# Substitutions in a nanobody against ribosomal protein uS15

The surface covered by this nanobody was a largely helical face of uS15, a small ribosomal subunit protein from Thermomicrobium roseum. It mixed nonpolar side chains with glutamates, glutamines and other hydrogen-bonding groups.

Target sequence: MALYKAQKAAIIEQFRQHENDTGSTEVQVALLTERINILTEHLREHKHDYHSRRGLMKLVGQRRRLLRYLKRTDAQRYQALIQRLGLRG

Starting nanobody: EVQLVESGGGVVQPGGSLRLSCAASGFTLSNHFMYWYRQAAGIERELIASIGSGGSTYYVDSVKGRFTISRDNSENTMYLQMNSLRAEDTGLYYCATYAQLRGAIRDVWGQGTLVTVSS

Predicted starting complex, target first:
Amino acid sequence: MALYKAQKAAIIEQFRQHENDTGSTEVQVALLTERINILTEHLREHKHDYHSRRGLMKLVGQRRRLLRYLKRTDAQRYQALIQRLGLRG
Amino acid sequence: EVQLVESGGGVVQPGGSLRLSCAASGFTLSNHFMYWYRQAAGIERELIASIGSGGSTYYVDSVKGRFTISRDNSENTMYLQMNSLRAEDTGLYYCATYAQLRGAIRDVWGQGTLVTVSS
């Protein structure tokens, strides 16, 4: 099984809103959060890896936009999501 | 180097309990989503439980209510408490995570610890 597919499947199972949910805001933010955490850990030891740093900043921007959207459209779901992921609200 | 080492497997009777440990080195376990998988003979590994970087947990239906995933950040160790064990829980149990290795995100697995539930 492809590495990225297995990682994605595990996150989808954990954060899906319903049985067929593969793309809800919660799933997307959770997938981004795992990738952000992996790259943040990597860059702590490899701080001149500019390719990974650019990638990290792109992911952080993407997550921020989704969270802003969720906060605007459903504040209760937003609060639940940031609590589950350990993000600051 | 990122490494995971499982321990705590053994032979128990149905209805018994075991606690598995997954010791992590080379990274801070609490910053990662962490996973428990199991593999019965002749079957692909299956996800059974996970814990997110924020501490939220997930369990598949077959173990929900019987298994509890947790972690101890001061020990950099994840645990799986398995209660009310059944014969179908027999298998090789792996912990897993994902890390950036050689320019790519790759899965990292322990060697597995064997759990045998038999009367």

All three of the nanobody's complementarity-determining regions (CDRs) met this face. Residues are numbered sequentially along each chain, not by an antibody scheme. Each variant was compared with the parent sequence, meaning the best design up to that point. However reasonable they seem, the structures and binding effects described here were computed, not measured.

## Gln100Phe

Gln100Phe, in CDR3, was predicted to be advantageous. The glutamine had rested against target His42 and hydrogen-bonded to target Ser52. Phenylalanine gave up that bond but reached target Leu39 as well as His42, suggesting that this patch suited a nonpolar ring. CDR1 also gained hydrogen bonds to target Glu41. The substitution was carried forward.

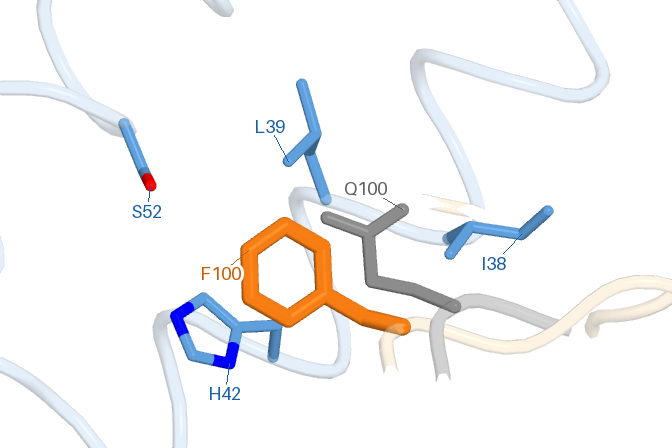
Gln100Phe, with the old side chain gray, the new one orange, and target Ile38, Leu39, His42 and Ser52 blue. Dashes in these pictures mark polar contacts in a single prediction; some don't hold up in repeat predictions, and the text doesn't count them.

## Asn31Trp

In CDR1, Asn31Trp was predicted to be damaging. Asparagine had only grazed target Asn37, Glu41 and Arg44, whereas tryptophan made a backbone hydrogen bond to the first and lay against the other two. These added contacts did not explain the result, although binder Ala96 lost touch with target Leu3.

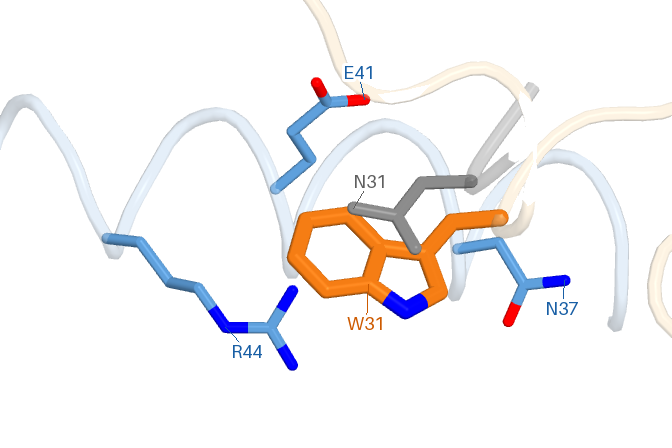
Asn31Trp beside target Asn37, Glu41 and Arg44.

## Tyr58Asn

The CDR2 substitution Tyr58Asn was predicted to be tolerated, with no clear change. The ring had covered target Ala10, Glu13 and Gln14, while asparagine scarcely reached Ala10 and Gln14, so that packing apparently contributed little. Tyrosine was retained.

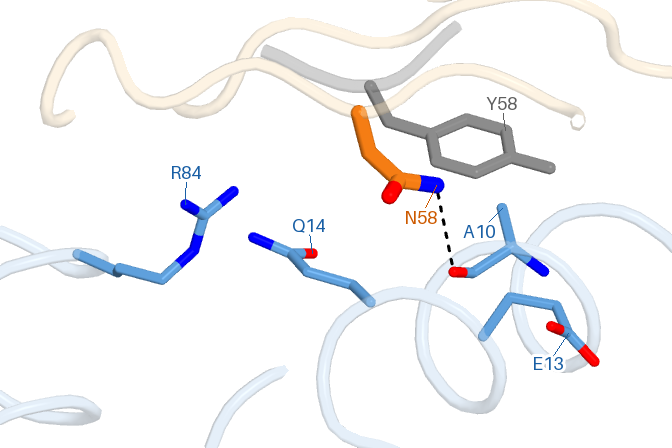
Tyr58Asn with target Ala10, Glu13, Gln14 and Arg84.

## Ser50Gln

A neutral outcome was predicted for Ser50Gln in CDR2. The longer side chain turned a faint contact with target Gln14 into a hydrogen bond, but losses elsewhere, including the bond from binder Tyr35 to target Gln7, may have offset it. The parent sequence stood.

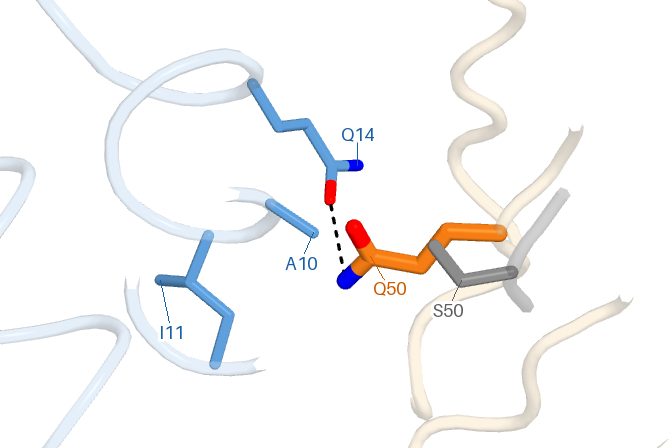
Ser50Gln near target Ala10, Ile11 and Gln14.

## Thr28Leu

Thr28Leu, in CDR1, was predicted to be tolerated without benefit and was not kept. Threonine had bonded to target Glu41 through both backbone and side chain. Leucine preserved only the backbone bond, implying that the hydroxyl was dispensable.

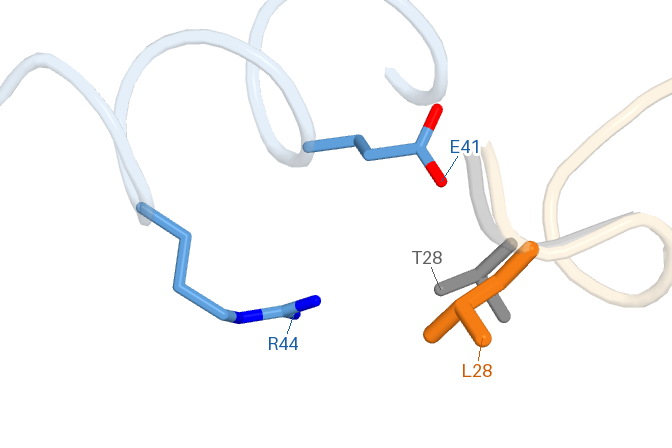
Thr28Leu beside target Glu41 and Arg44.

## Gly54Asp

The prediction for Gly54Asp in CDR2 was a damaging effect. Both residues merely brushed target Arg84 and Leu85, but the variant lost hydrogen bonds from binder Ser56 to the target Arg84 backbone and from binder Tyr35 to target Glu34. Glycine may have allowed a loop shape that mattered more than placing a negative charge near arginine.

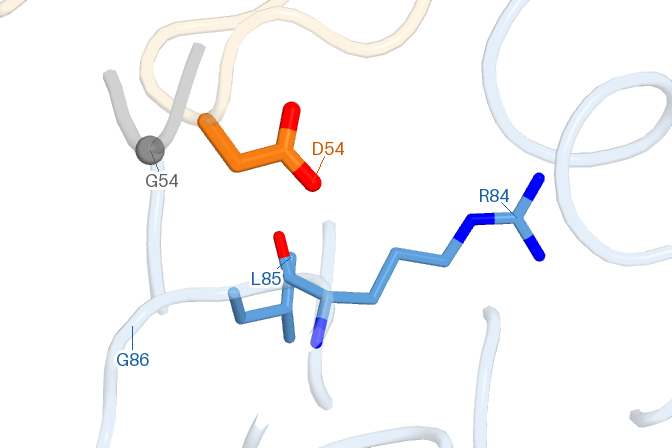
Gly54Asp with target Arg84, Leu85 and Gly86.

## Thr28Asn

Thr28Asn was predicted to be neutral, leaving the parent sequence in place. Like leucine at this CDR1 position, asparagine kept only the backbone bond to target Glu41, an interaction that apparently needed no particular side chain.

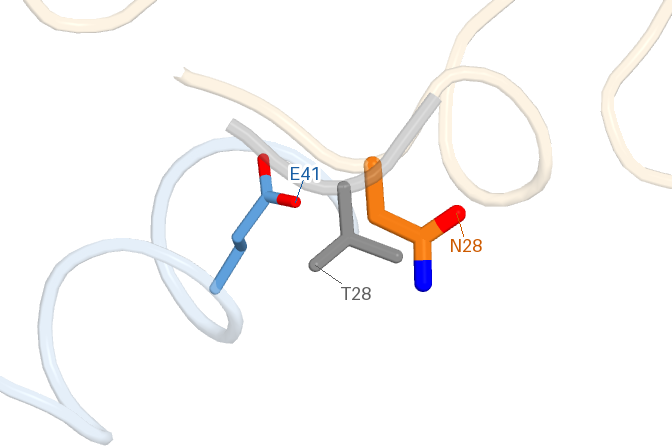
Thr28Asn next to target Glu41.

## Tyr58Val

Back in CDR2, Tyr58Val was predicted to be tolerated but no better, and was not adopted. Valine still lay against target Glu13 and Gln14, though it lost the packing with target Ala10. As with asparagine, the result suggested that a ring was optional here.

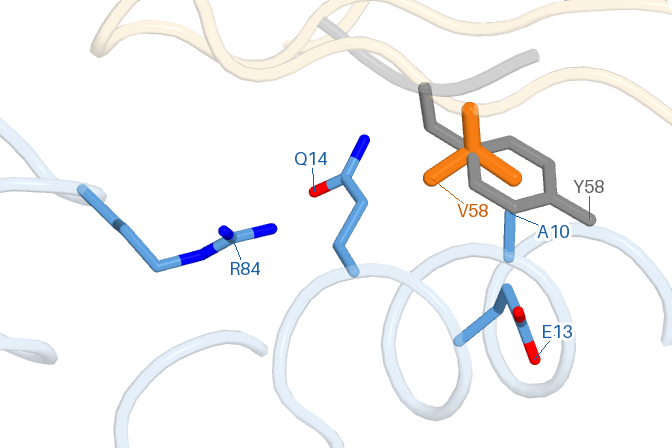
Tyr58Val near target Ala10, Glu13, Gln14 and Arg84.

## Asn31His

No appreciable change was predicted for Asn31His in CDR1, and asparagine stayed. Glancing contacts gave way to a backbone hydrogen bond with target Asn37. Tryptophan had made the same bond, so its penalty perhaps arose from its greater bulk.

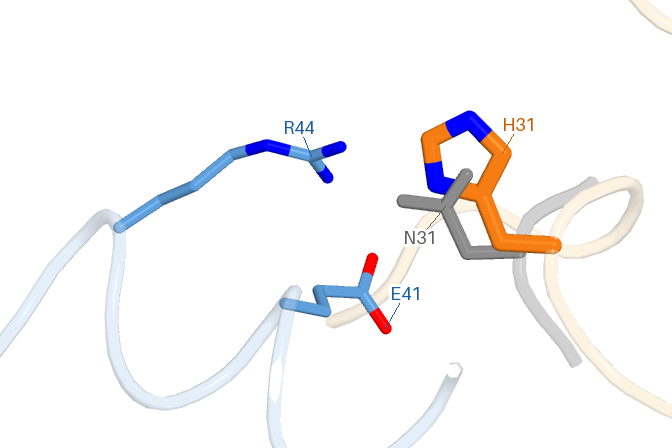
Asn31His with target Glu41 and Arg44.

## Gly52Leu

Gly52Leu, in CDR2, was predicted to be strongly advantageous. Glycine had made no persistent contact, whereas leucine reached target Phe15, and binder Phe33 gained contact with target Thr33. Burying nonpolar surface against the target's aromatic ring probably accounted for the gain, which came despite loss of the side-chain bond from binder Thr28 to target Glu41. Leu52 joined Phe100 in the parent sequence.

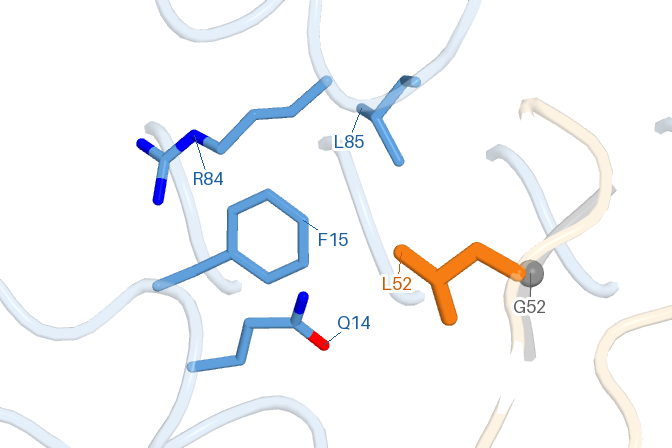
Gly52Leu among target Gln14, Phe15, Arg84 and Leu85.

## Ser53Asn + Phe100Pro

Together, Ser53Asn + Phe100Pro were predicted to be severely damaging. In CDR2, asparagine preserved serine's hydrogen bond to target Asn37. In CDR3, proline kept target His42 but exchanged target Leu39 for Ile38, and binder Ile105 parted from target Arg35. Proline's constrained backbone may have distorted the loop, although neither substitution was tested alone.

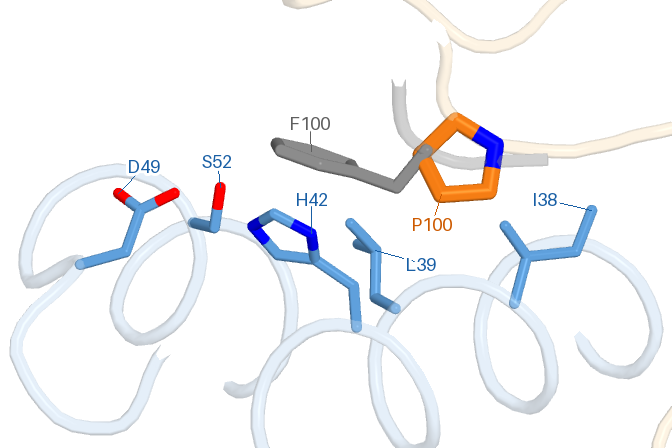
Phe100Pro with target Ile38, Leu39, His42, Asp49 and Ser52.

## Phe100Asn + Asp107Phe

The CDR3 pair Phe100Asn + Asp107Phe was predicted to be highly damaging. Asn100 touched target His42 but no longer Leu39, and Phe107 lay against target Gln7, where aspartate had met target Leu3. The result fitted a preference for nonpolar bulk at binder position 100, but the new ring at 107 could equally have contributed.

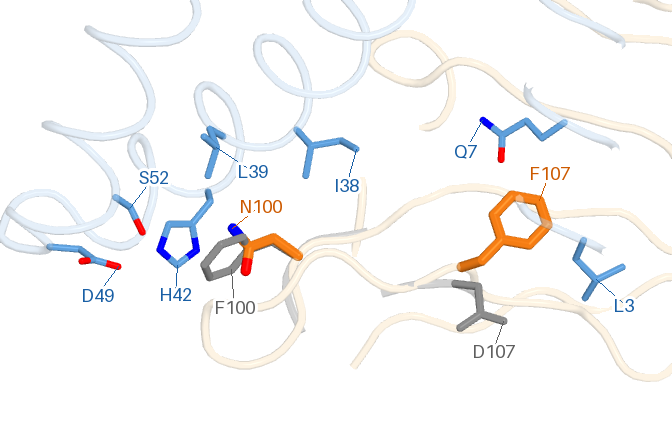
Phe100Asn + Asp107Phe with target residues including Leu3, Gln7, Leu39 and His42.

## Tyr35Arg

A severely damaging effect was predicted for Tyr35Arg in CDR1. Tyrosine had rested on target Gln7 and hydrogen-bonded to target Glu34. The variant could not be placed reliably on the target, so its contacts were unknown. Arginine can pair with glutamate, but a flexible, charged chain was probably a poor replacement for the ring.

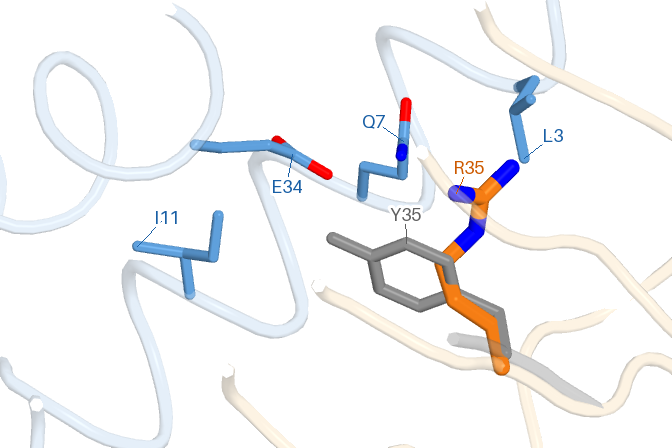
Tyr35Arg overlaid on the parent's pose, with target Leu3, Gln7, Ile11 and Glu34.

## Tyr98Leu + Asp107Ser

In CDR3, Tyr98Leu + Asp107Ser was predicted to be advantageous. Leucine gave up tyrosine's hydrogen bonds to target Tyr4 and Gln7, yet still lay against both and added target Glu34 and Ile38. Where aspartate had simply touched target Leu3, Ser107 bonded twice to that residue's backbone and also to target Gln7. Binder Tyr37, in the framework, gained bonds to target Ala6 and Gln7. The smaller side chains may have allowed a closer fit, though neither could be credited alone. Both were carried forward.

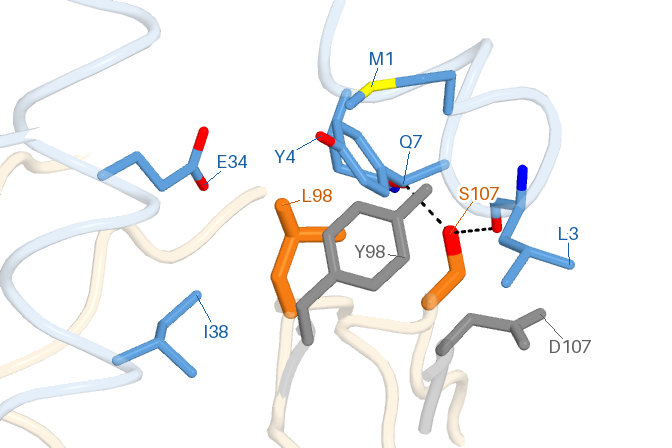
Tyr98Leu + Asp107Ser with target Met1, Leu3, Tyr4, Gln7, Glu34 and Ile38.

## Tyr35Phe

Removing a CDR1 hydroxyl through Tyr35Phe was predicted to be damaging. The ring still covered target Gln7, Ala10 and Ile11, but could no longer bond to target Glu34. Binder Tyr37 and Ser107 each lost a hydrogen bond too, suggesting that the hydroxyl helped align the surrounding interface.

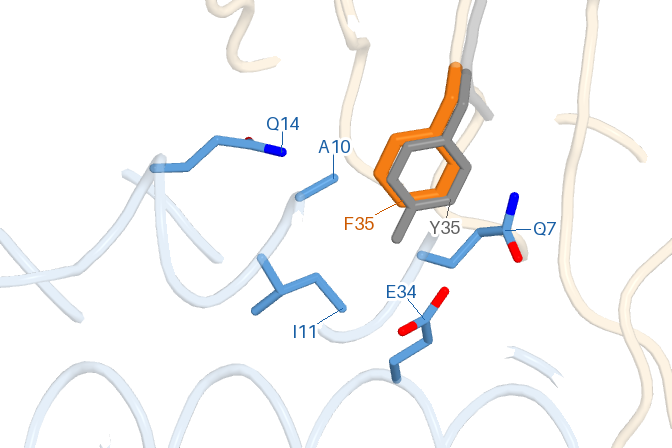
Tyr35Phe near target Gln7, Ala10, Ile11, Gln14 and Glu34.

## Phe33Ser

Phe33Ser, also in CDR1, was predicted to be strongly damaging. Phenylalanine had spanned target Ile11, Thr33 and Glu34. Serine offered only a hydrogen bond to Glu34, while binder Tyr35 lost its own bond to that residue. A small polar group apparently could not replace the ring's broad packing.

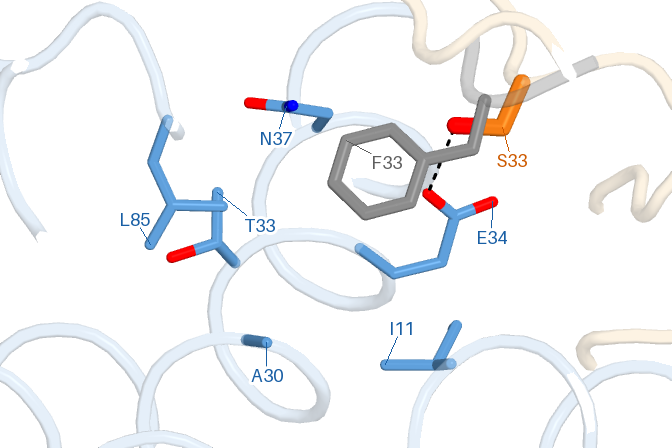
Phe33Ser with target residues including Ile11, Thr33 and Glu34.

## Ala99Tyr

The CDR3 variant Ala99Tyr was predicted to be severely damaging. Alanine had only skimmed target Ile38, and tyrosine added just a faint contact with target Glu41. Meanwhile, binder Asn31, Tyr37 and Arg106 each lost an interaction, so the large ring may have displaced its surroundings.

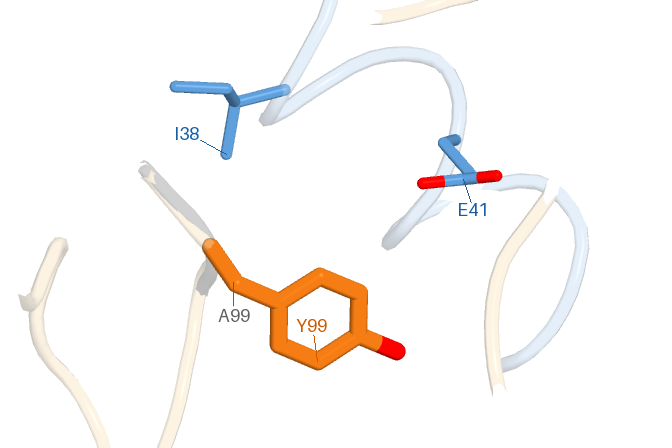
Ala99Tyr beside target Ile38 and Glu41.

## Arg106Tyr

Arg106Tyr, in CDR3, was predicted to be tolerated without gain. Either side chain lay against target Leu3, suggesting that this contact did not depend on charge. Arginine was retained.

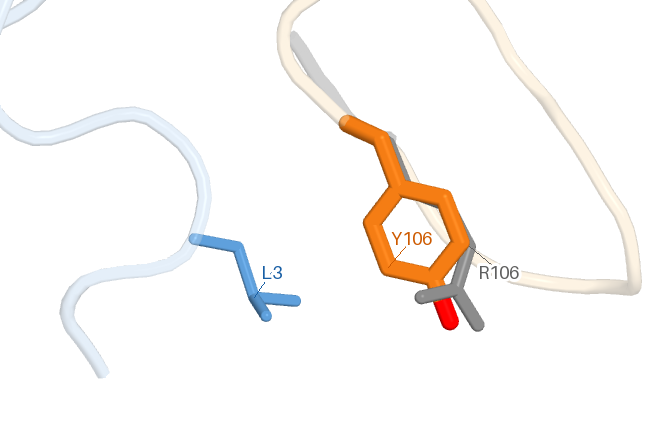
Arg106Tyr next to target Leu3.

## The resulting design and the target's preferences

The best design carried Gly52Leu + Tyr98Leu + Gln100Phe + Asp107Ser. Together these were predicted to be strongly advantageous relative to the starting nanobody, and the interface was modelled with confidence.

Final sequence: EVQLVESGGGVVQPGGSLRLSCAASGFTLSNHFMYWYRQAAGIERELIASILSGGSTYYVDSVKGRFTISRDNSENTMYLQMNSLRAEDTGLYYCATLAFLRGAIRSVWGQGTLVTVSS

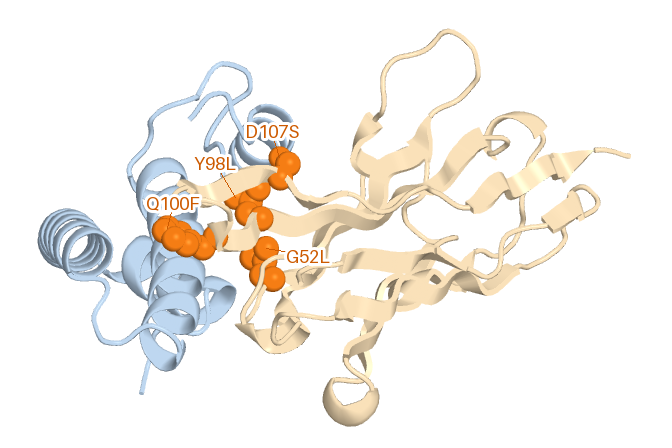
The final complex, with the target pale blue, the binder pale orange and the substituted side chains as orange spheres.

The predictions favored nonpolar side chains that reached nonpolar patches: binder Leu52 against target Phe15, binder Phe100 against target Leu39 and His42, and binder Phe33 across target Ile11, Thr33 and Glu34. At binder position 35 they favored tyrosine, which supplied both a packing ring and a hydroxyl for target Glu34. Binder Leu98 and Ser107 were favored as a pair, combining contact with target Tyr4 and Ile38 with hydrogen bonds to target Leu3 and Gln7.

Binder positions 28, 50, 58 and 106 accepted the replacements tried with little predicted effect. The predictions disfavored tryptophan at 31, serine at 33, arginine or phenylalanine at 35, aspartate at 54, tyrosine at 99, and both pairs that removed Phe100. An extra hydrogen bond alone was no assurance of benefit: the favored binder covered the target's nonpolar patches while preserving the polar network around target Gln7 and Glu34.